The target was a DUF309 domain-containing protein from Paenibacillus, with the sequence: MRTSYDRLFIRFLKLFNEHRDYYTCHDVMEELWLEEGRKPFYQGLLQVAVGLHHWHHRNTAGAIKLWEAALHKLAPYPDICMGIELGIVRVETALLLEIVSSEEGAQAEPRDITIPIIDVELMQLVSLDDIDLSLD

The starting binder was a nanobody (VHH), numbered sequentially along its chain: QLQLVESGGGLVQPGGSLRLSCEASGFTISNYPMYWYRQAPGKQRELVAFIDTGGITYYADSVKGRFTISRDNAKNTVYLQMNSLRPEDTAIYYCVTLIEVGKGKFSYWGKGTPVTVSS

In silico complex, binder last:
């Protein structure tokens, strides 16, 4: 099925939102980033995910570094971009960065971010079974 | 059955104030983050403010100190108090929340309420 969205982007959203598999998000988005000419948008989203991976594995220094880089890369993009609510993603990433950077953050329980989707076609595609969107 | 209905927009002079309201039905706003977006003529939609379930707020730099988001759980309503309005605040203002549909989380938008700031 041909769509307006790359299957890797759809797979990334499913891994990120549904499965919370931030580690695999790295591989999927790195491939998409290379396909799309190394645009900062894809690397920025990749870094949001990998930062969450590090925080969930108790590496707050790694999370901080990645989220600072992610926010820098994502800053020039619109709040609604590629069918998603990027503005919400940036704000939530910035809030987590603030939490983790504080003294309180050393003891904070790791959280997740959900990437909200606005485009109806993308909503439908993300809702399909993983078998239909295999990356083989 | 879900509904977000914005009101309170209108024409106002620079320096004036407006209070926008967003009445929700079909869900309880205290359990959801609530957002205000705007779209100015010829521009893309931008996030203006949000309030999370714990009451933490965010404001875009362009509106900090002038706009205040709040909610009244008894009325199931979110407000945007807009003070010291400028011509660049002219836009359609949208109330937004996040809903779960199947395995995903999606933004749900009201119809918008127009605000015009001009002399």
């Amino acid at each position: 099925m041909r769509t307006s969205y790359d299957r890797l982007f759809i797979r990334f959203l499913k891994l990120f939102n549904e499965h919370r598999d931030y580690y695999t998000c790295h591989d999927v988005m790195e491939e998409l980033w290379l396909e799309e000419g190394r645009k900062p948008f894809y690397q920025g989203l990749l870094q949001v995910a990998v930062g969450l991976h590090h925080w969930h594995h108790r590496n707050t220094a790694g999370a901080i570094k990645l989220w600072e880089a992610a926010l820098h890369k994502l800053a020039p993009y619109p709040d609604i971009c590629m069918g998603i609510e990027l503005g919400i993603v940036r704000v939530e990433t910035a809030l987590l960065l603030e939490i983790v950077s504080s003294e309180e953050g050393a003891q904070a329980e790791p959280r997740d971010i959900t990437i909200p989707i606005i485009d109806v076609e993308l909503m439908q595609l993300v809702s399909l079974d993983d078998i239909d969107l295999s990356l083989d | 059955q879900l509904q977000l209905v914005e009101s309170g927009g209108g024409l106002v002079q620079p320096g004036g104030s407006l209070r926008l309201s967003c009445e929700a039905s079909g869900f309880t706003i205290s359990n959801y983050p609530m957002y205000w977006y705007r779209q100015a003529p010829g521009k893309q939609r931008e996030l203006v403010a949000f309030i999370d379930t714990g009451g933490i707020t965010y404001y875009a730099d362009s509106v900090k100190g002038r706009f205040t988001i709040s909610r009244d759980n008894a009325k199931n309503t979110v407000y945007l108090q807009m003070n010291s309005l400028r011509p660049e605040d002219t836009a359609i203002y949208y109330c937004v929340t996040l809903i779960e549909v199947g395995k995903g989380k999606f933004s749900y938008w009201g119809k918008g309420t127009p605000v015009t700031v001009s002399s």

All structures and effects on binding described here were computational predictions, not measurements.

The first variant, Phe106Tyr+Ser107Val, altered the binder's third complementarity-determining region (CDR3). The starting design, which served as the template, could not be placed reliably on the target, so its contacts were unknown. Judged against this template, the pair conferred diminished predicted binding. The variant's placement was also uncertain, leaving the loss unexplained.

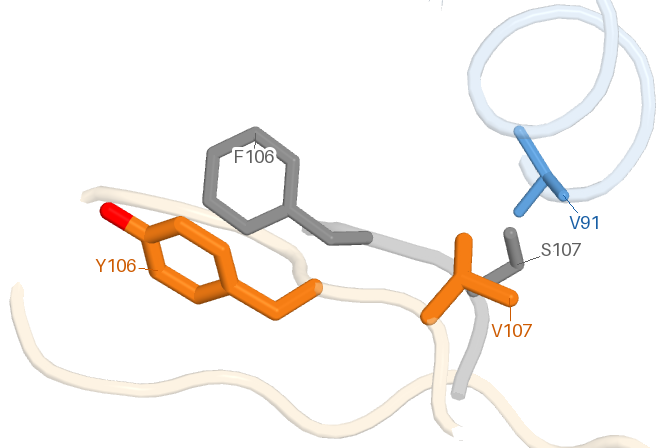
Phe106Tyr+Ser107Val near target Val91, with the template overlaid on the variant's pose (old side chains gray, new ones orange, target residues blue). Each close-up shows one of several predicted models, with close polar atoms joined by dashes; the description keeps to bonds found in a majority of the models.

Lys105Glu+Phe106Met reversed a charge in CDR3 and replaced the adjacent ring with a flexible side chain. In the predictions, this mutant looked like a step backward. No dependable pose emerged to show which mutation was responsible.

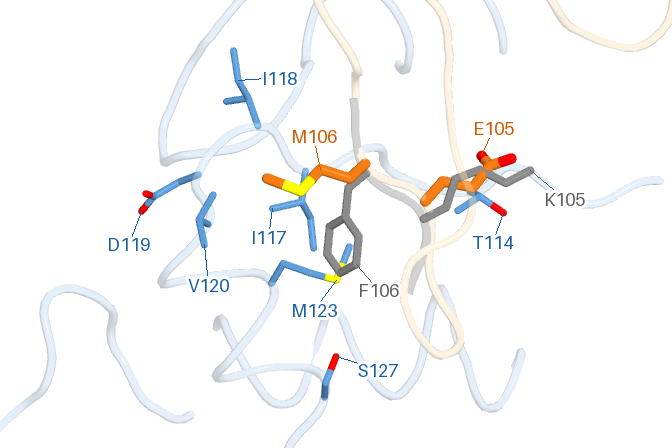
Lys105Glu+Phe106Met with target Thr114, Ile117, Ile118, Val120 and Met123.

Gly104Phe put an aromatic ring on a CDR3 glycine whose partners were unknown. In the modelled complex, the variant bound less favorably than the template. Its position remained too uncertain to interpret.

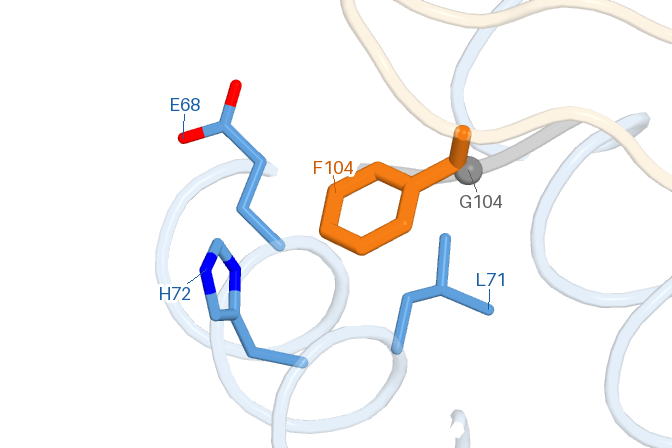
Gly104Phe near target Glu68, Leu71 and His72, with the template overlaid on the variant's pose.

Tyr58Glu+Lys105Ala added an acid to CDR2 and removed a positive charge from CDR3. Relative to the template, the pair weakened predicted binding. There were again no trustworthy contacts, and the starting design was retained.

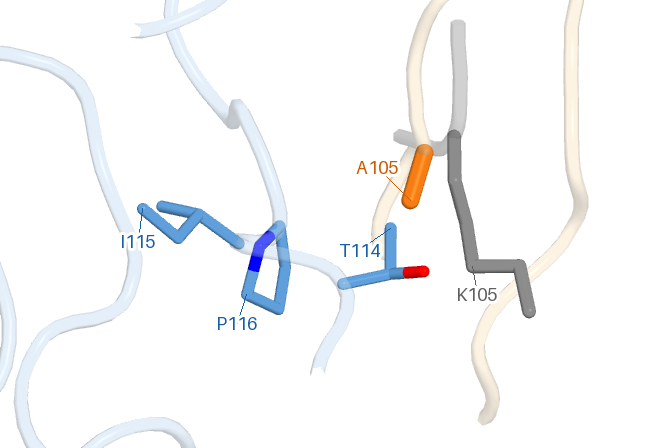
Lys105Ala with target Thr114, Ile115 and Pro116.

Leu98Ile+Phe106Met reshaped two hydrophobic CDR3 residues, neither with established contacts. Computationally, this mutant looked like a large improvement, and it became the template. The binder now adopted a well-defined pose, with Ile98 against target Pro116 and Met106 among target Ile118, Val120 and Met123. Flexible methionine plausibly suited that nonpolar patch, while β-branched isoleucine may have steadied the loop. Neither mutation was tested alone, however, and Phe106Met had already appeared in an unfavorable pair.

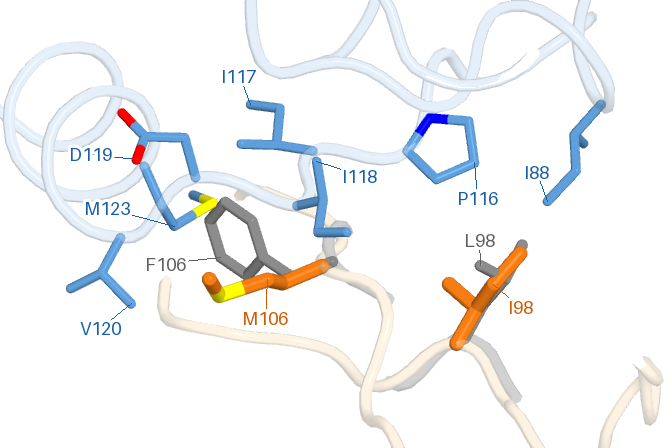
Leu98Ile+Phe106Met with target Ile88, Pro116, Ile118, Val120 and Met123.

Tyr58Phe+Gly104Phe changed a tyrosine that rested on target Val91 and a glycine that grazed target Met123. In the modelled complex, the variant bound far less favorably than the template. The defined pose was lost, and the effect of removing the hydroxyl could not be separated from that of adding the ring.

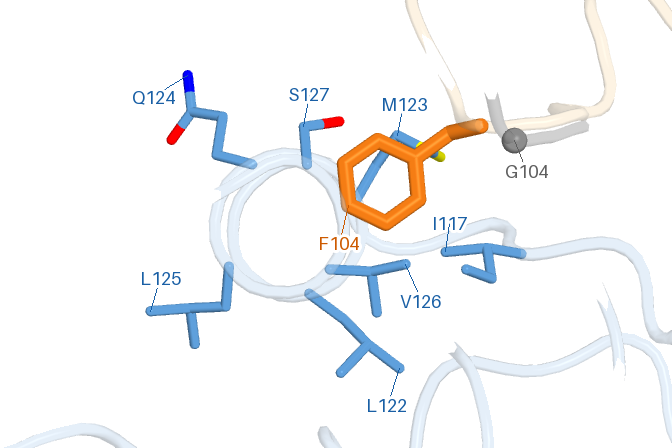
Gly104Phe, overlaid on the template's pose, near target Ile117, Met123, Val126 and Ser127.

Gly104Phe was then made alone, at the same glycine beside target Met123. Judged against the template, it conferred greatly diminished predicted binding. This mutation was thus sufficient to abolish reliable placement. A bulky hydrophobic group may have fitted poorly there, or disturbed a loop conformation that glycine allowed.

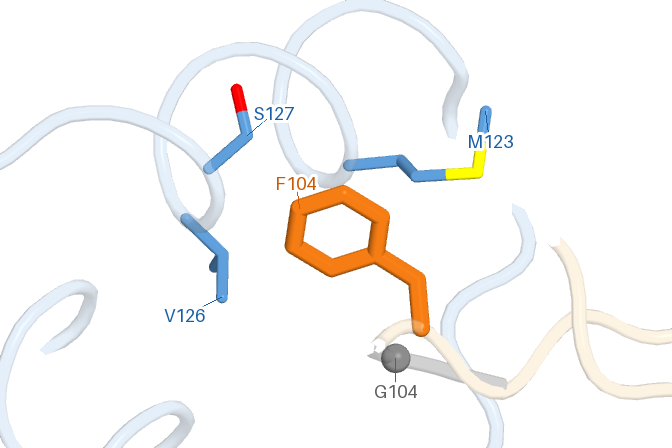
Gly104Phe with target Met123, Val126 and Ser127.

Tyr35Arg+Ser107Arg introduced two long, cationic side chains. Binder Tyr35, in CDR1, had lain against target Ile88, while Ser107 had contacted and hydrogen-bonded to target Glu85 and shared a backbone hydrogen bond with target Ile117. The mutant looked like a large step backward in the predictions. It had no credible pose, perhaps because arginine suited neither the nonpolar contact nor the space that serine had occupied.

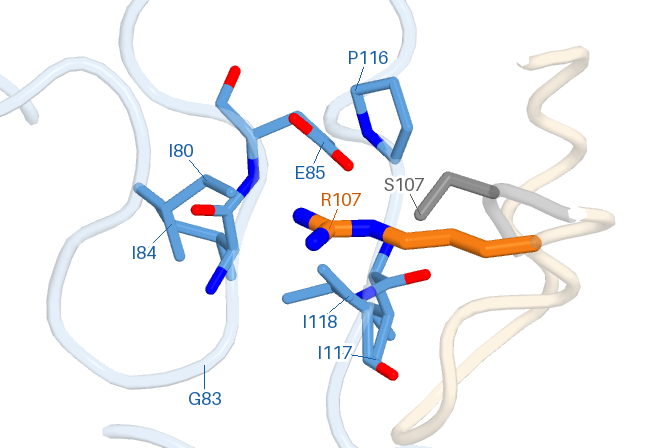
Ser107Arg, overlaid on the template's pose, near target Ile80, Glu85 and Ile117.

Lys105Tyr replaced a CDR3 lysine that leaned on target Thr114 and paired its backbone with that of target Ile117. As modelled, the variant bound far less favorably than the template, and it could no longer be placed with confidence. Although a backbone bond needs no particular side chain, the substitution may have upset the local geometry that supported it.

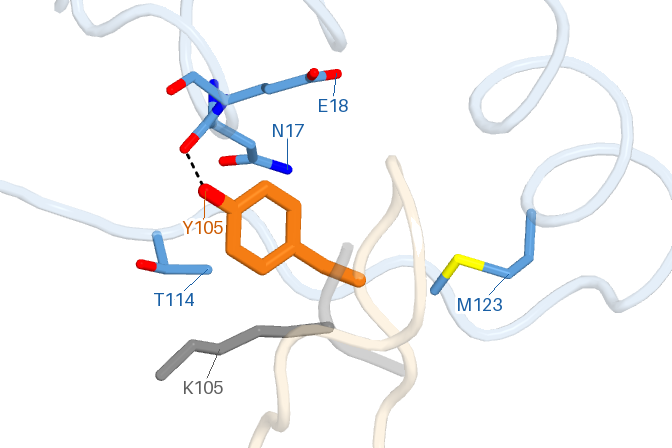
Lys105Tyr with target Asn17, Glu18, Thr114 and Met123.

Tyr35Ile+Ser107Met put aliphatic side chains in place of the tyrosine on target Ile88 and the serine bonded to target Glu85 and Ile117. Compared with the template, the pair sharply reduced predicted binding. The binder took a different pose, with Ile35 on target Val91 and Met107 on target Ala94 and Leu95. These nonpolar contacts apparently could not compensate for the lost arrangement and its hydrogen bonds.

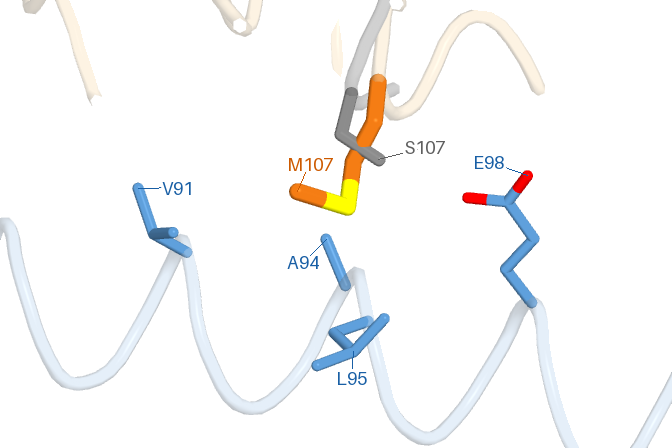
Ser107Met near target Val91, Ala94 and Leu95, with the template overlaid on the variant's pose.

Tyr58Ser removed the CDR2 ring that rested on Val91, in a target helix. The mutant looked like an improvement in predicted binding and became the template. Ser58 made only marginal contact with target Val91, so no new interaction explained the gain. The ring appeared dispensable, and a smaller residue may have let the neighboring surfaces settle together.

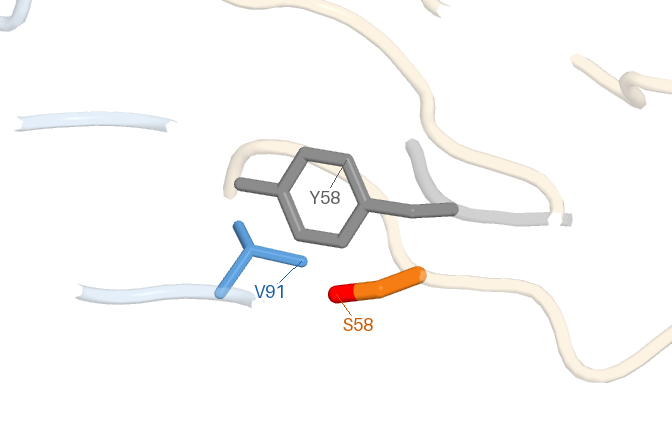
Tyr58Ser with target Val91.

Lys103Tyr+Lys105Leu removed two positive charges from CDR3. Binder Lys103 had contacted target Glu18 and formed a salt bridge with target Asp129, while Lys105 had engaged target Thr114 and Ile117. In the computed complex, the variant bound far less favorably than the template. No reliable pose remained. Lost charge complementarity may have contributed, although a change at position 105 alone had already been enough to cause a large loss.

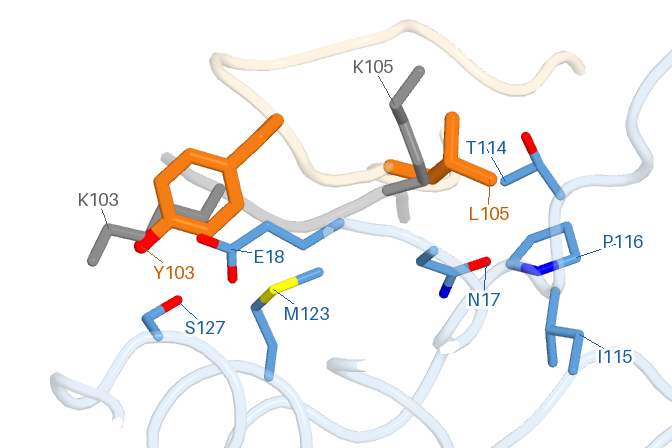
Lys103Tyr+Lys105Leu, overlaid on the template's pose, near target Asn17, Glu18 and Thr114.

Lys105Asn+Ser107Asn changed both binder residues that paired with the backbone of target Ile117, and which also touched target Thr114 and Glu85, respectively. Judged against the template, the pair conferred much weaker predicted binding. The placement again became uncertain, suggesting that polarity alone was not enough to maintain this segment.

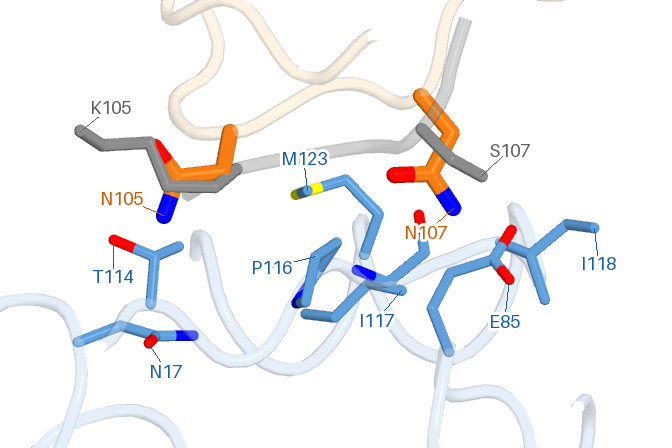
Lys105Asn+Ser107Asn, overlaid on the template's pose, near target Glu85, Thr114 and Ile117.

Phe50Glu+Gly104Leu altered a CDR2 ring that covered target Val91 and Leu95, together with the glycine beside target Met123. Computationally, the mutant looked like a major setback, and it lacked a dependable pose. A carboxylate against a nonpolar helix face would probably be costly, and leucine may have shared the difficulty of phenylalanine at position 104, but the two effects were not separated.

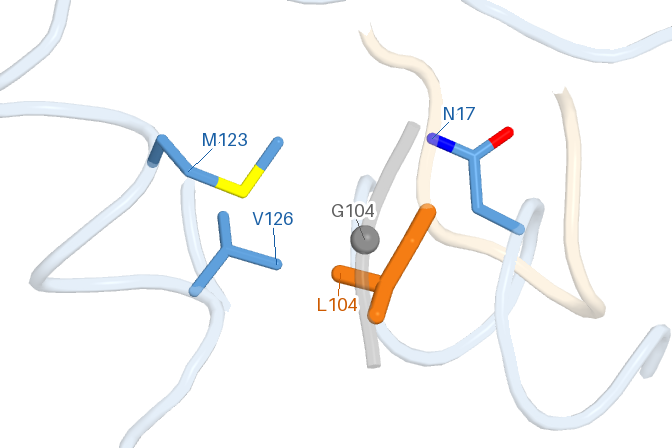
Gly104Leu, overlaid on the template's pose, near target Asn17, Met123 and Val126.

Glu100Asp+Gly104Asn shortened a CDR3 acid with no persistent target contact and added an amide to the glycine that grazed target Met123. In the modelled complex, the variant bound more favorably than the template, and both mutations were carried forward. Asn104 hydrogen-bonded to target Asn17 and Glu18 and lay against Met123, while binder Ile98 gained a contact with target Ile88. Asp100 still had no steady partner. A compact amide could satisfy polar neighbors as phenylalanine and leucine could not, which offered a plausible explanation, although a contribution from Asp100 could not be excluded.

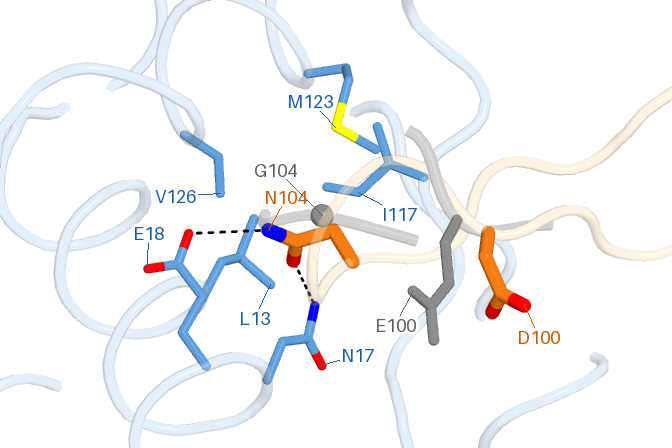
Glu100Asp+Gly104Asn with target Asn17, Glu18, Ile117 and Met123.

Ser58Arg+Ser107Gly enlarged the serine that skimmed target Val91 and removed the side chain that bonded to target Glu85. Relative to the template, the pair greatly diminished predicted binding. Arg58 contacted target Val91 and formed a salt bridge with target Glu98, and binder Lys103 gained one with target Glu18. Gly107 kept the backbone bond to target Ile117 but no longer engaged Glu85. Binder Leu47 also lost target Ile88, and Asn104 lost its bond to target Glu18. The added salt bridges apparently did not offset these losses.

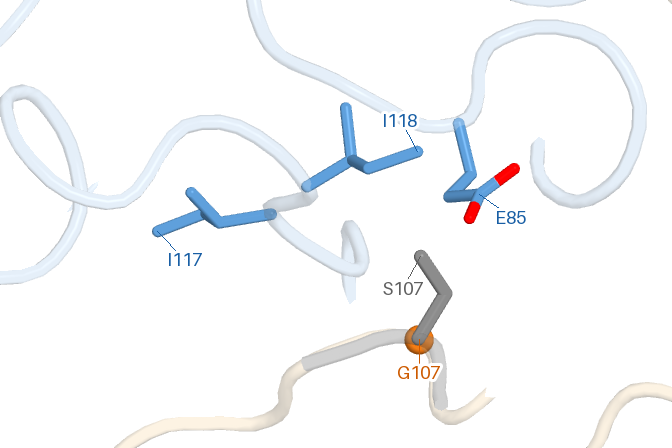
Ser107Gly with target Glu85, Ile117 and Ile118.

Ser107Asn changed only the serine that engaged target Glu85 and Ile117. The mutant looked like a large step backward in predicted binding, and no well-defined pose survived. Together with the arginine, methionine and glycine variants, this suggested that the site required a hydrogen-bonding side chain as small as that of serine.

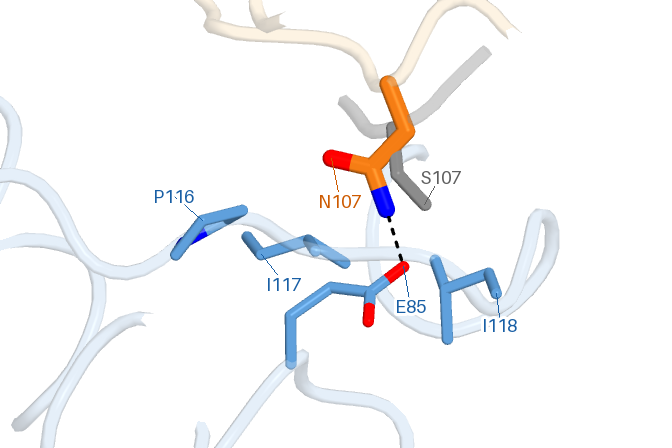
Ser107Asn with target Glu85, Pro116, Ile117 and Ile118.

Phe50Ile+Lys103Gln replaced the ring on target Val91 and Leu95 and the lysine against target Glu18. As modelled, the variant bound about as favorably as the template, which was retained. Ile50 kept target Val91 but not Leu95, and Gln103 still touched target Glu18. Neither the aromatic ring nor the positive charge therefore seemed essential.

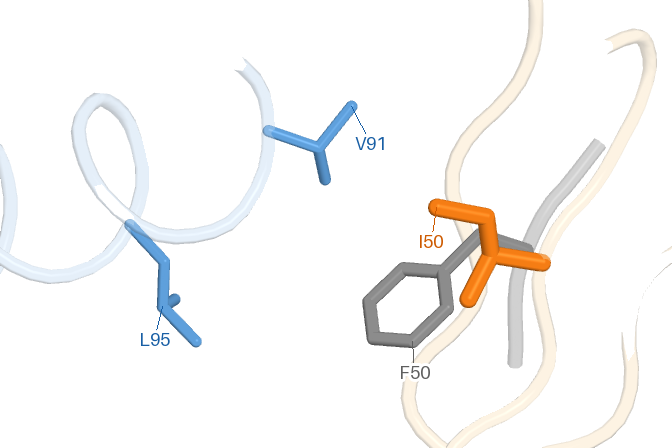
Phe50Ile with target Val91 and Leu95.

The best design overall was Tyr58Ser+Leu98Ile+Glu100Asp+Gly104Asn+Phe106Met, which had a confidently modelled interface and was predicted to bind far better than the starting design. Its sequence was: QLQLVESGGGLVQPGGSLRLSCEASGFTISNYPMYWYRQAPGKQRELVAFIDTGGITSYADSVKGRFTISRDNAKNTVYLQMNSLRPEDTAIYYCVTIIDVGKNKMSYWGKGTPVTVSS

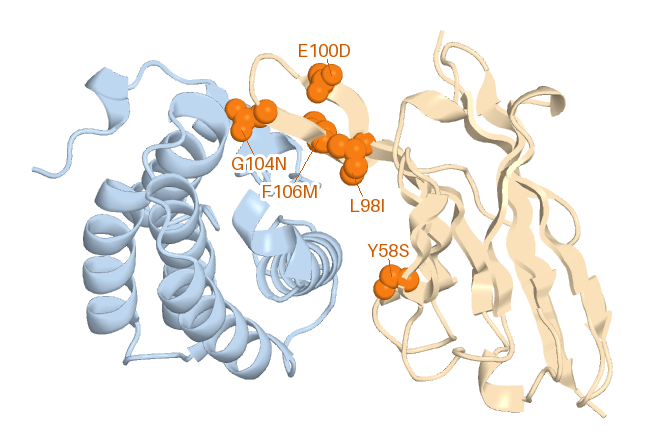
The final complex, with the target pale blue, the binder pale orange and the side chains that differ from the start as orange spheres.

Taken together, the predictions favored a binder whose CDR3 ran along the target loop from Thr114 to Ile118, with binder Lys105 and Ser107 bonded to the backbone of target Ile117. Lysine was best retained at position 105, and position 107 called for a small hydroxyl directed at target Glu85. The preferred design combined these with hydrophobic side chains, Ile98 against target Ile88 and Pro116 and Met106 against target Ile117, Ile118, Val120 and Met123. At position 104 it carried a compact amide able to reach target Asn17 and Glu18.

Outside CDR3, binder Tyr35, Leu47 and Phe50 covered the nonpolar helix face formed by target Ile88, Val91 and Leu95. Framework Tyr37 and Trp109 each contacted target Ile80 and hydrogen-bonded to Glu85, although neither was varied. The predictions favored a small residue at binder position 58 and tolerated isoleucine at 50 together with glutamine at 103. They disfavored bulky hydrophobic groups at 104 and every tested replacement of Lys105 or Ser107. On the weaker evidence of paired mutations, they also argued against replacing Tyr35, placing an acid at position 50, or trading the central hydrogen bonds for additional salt bridges.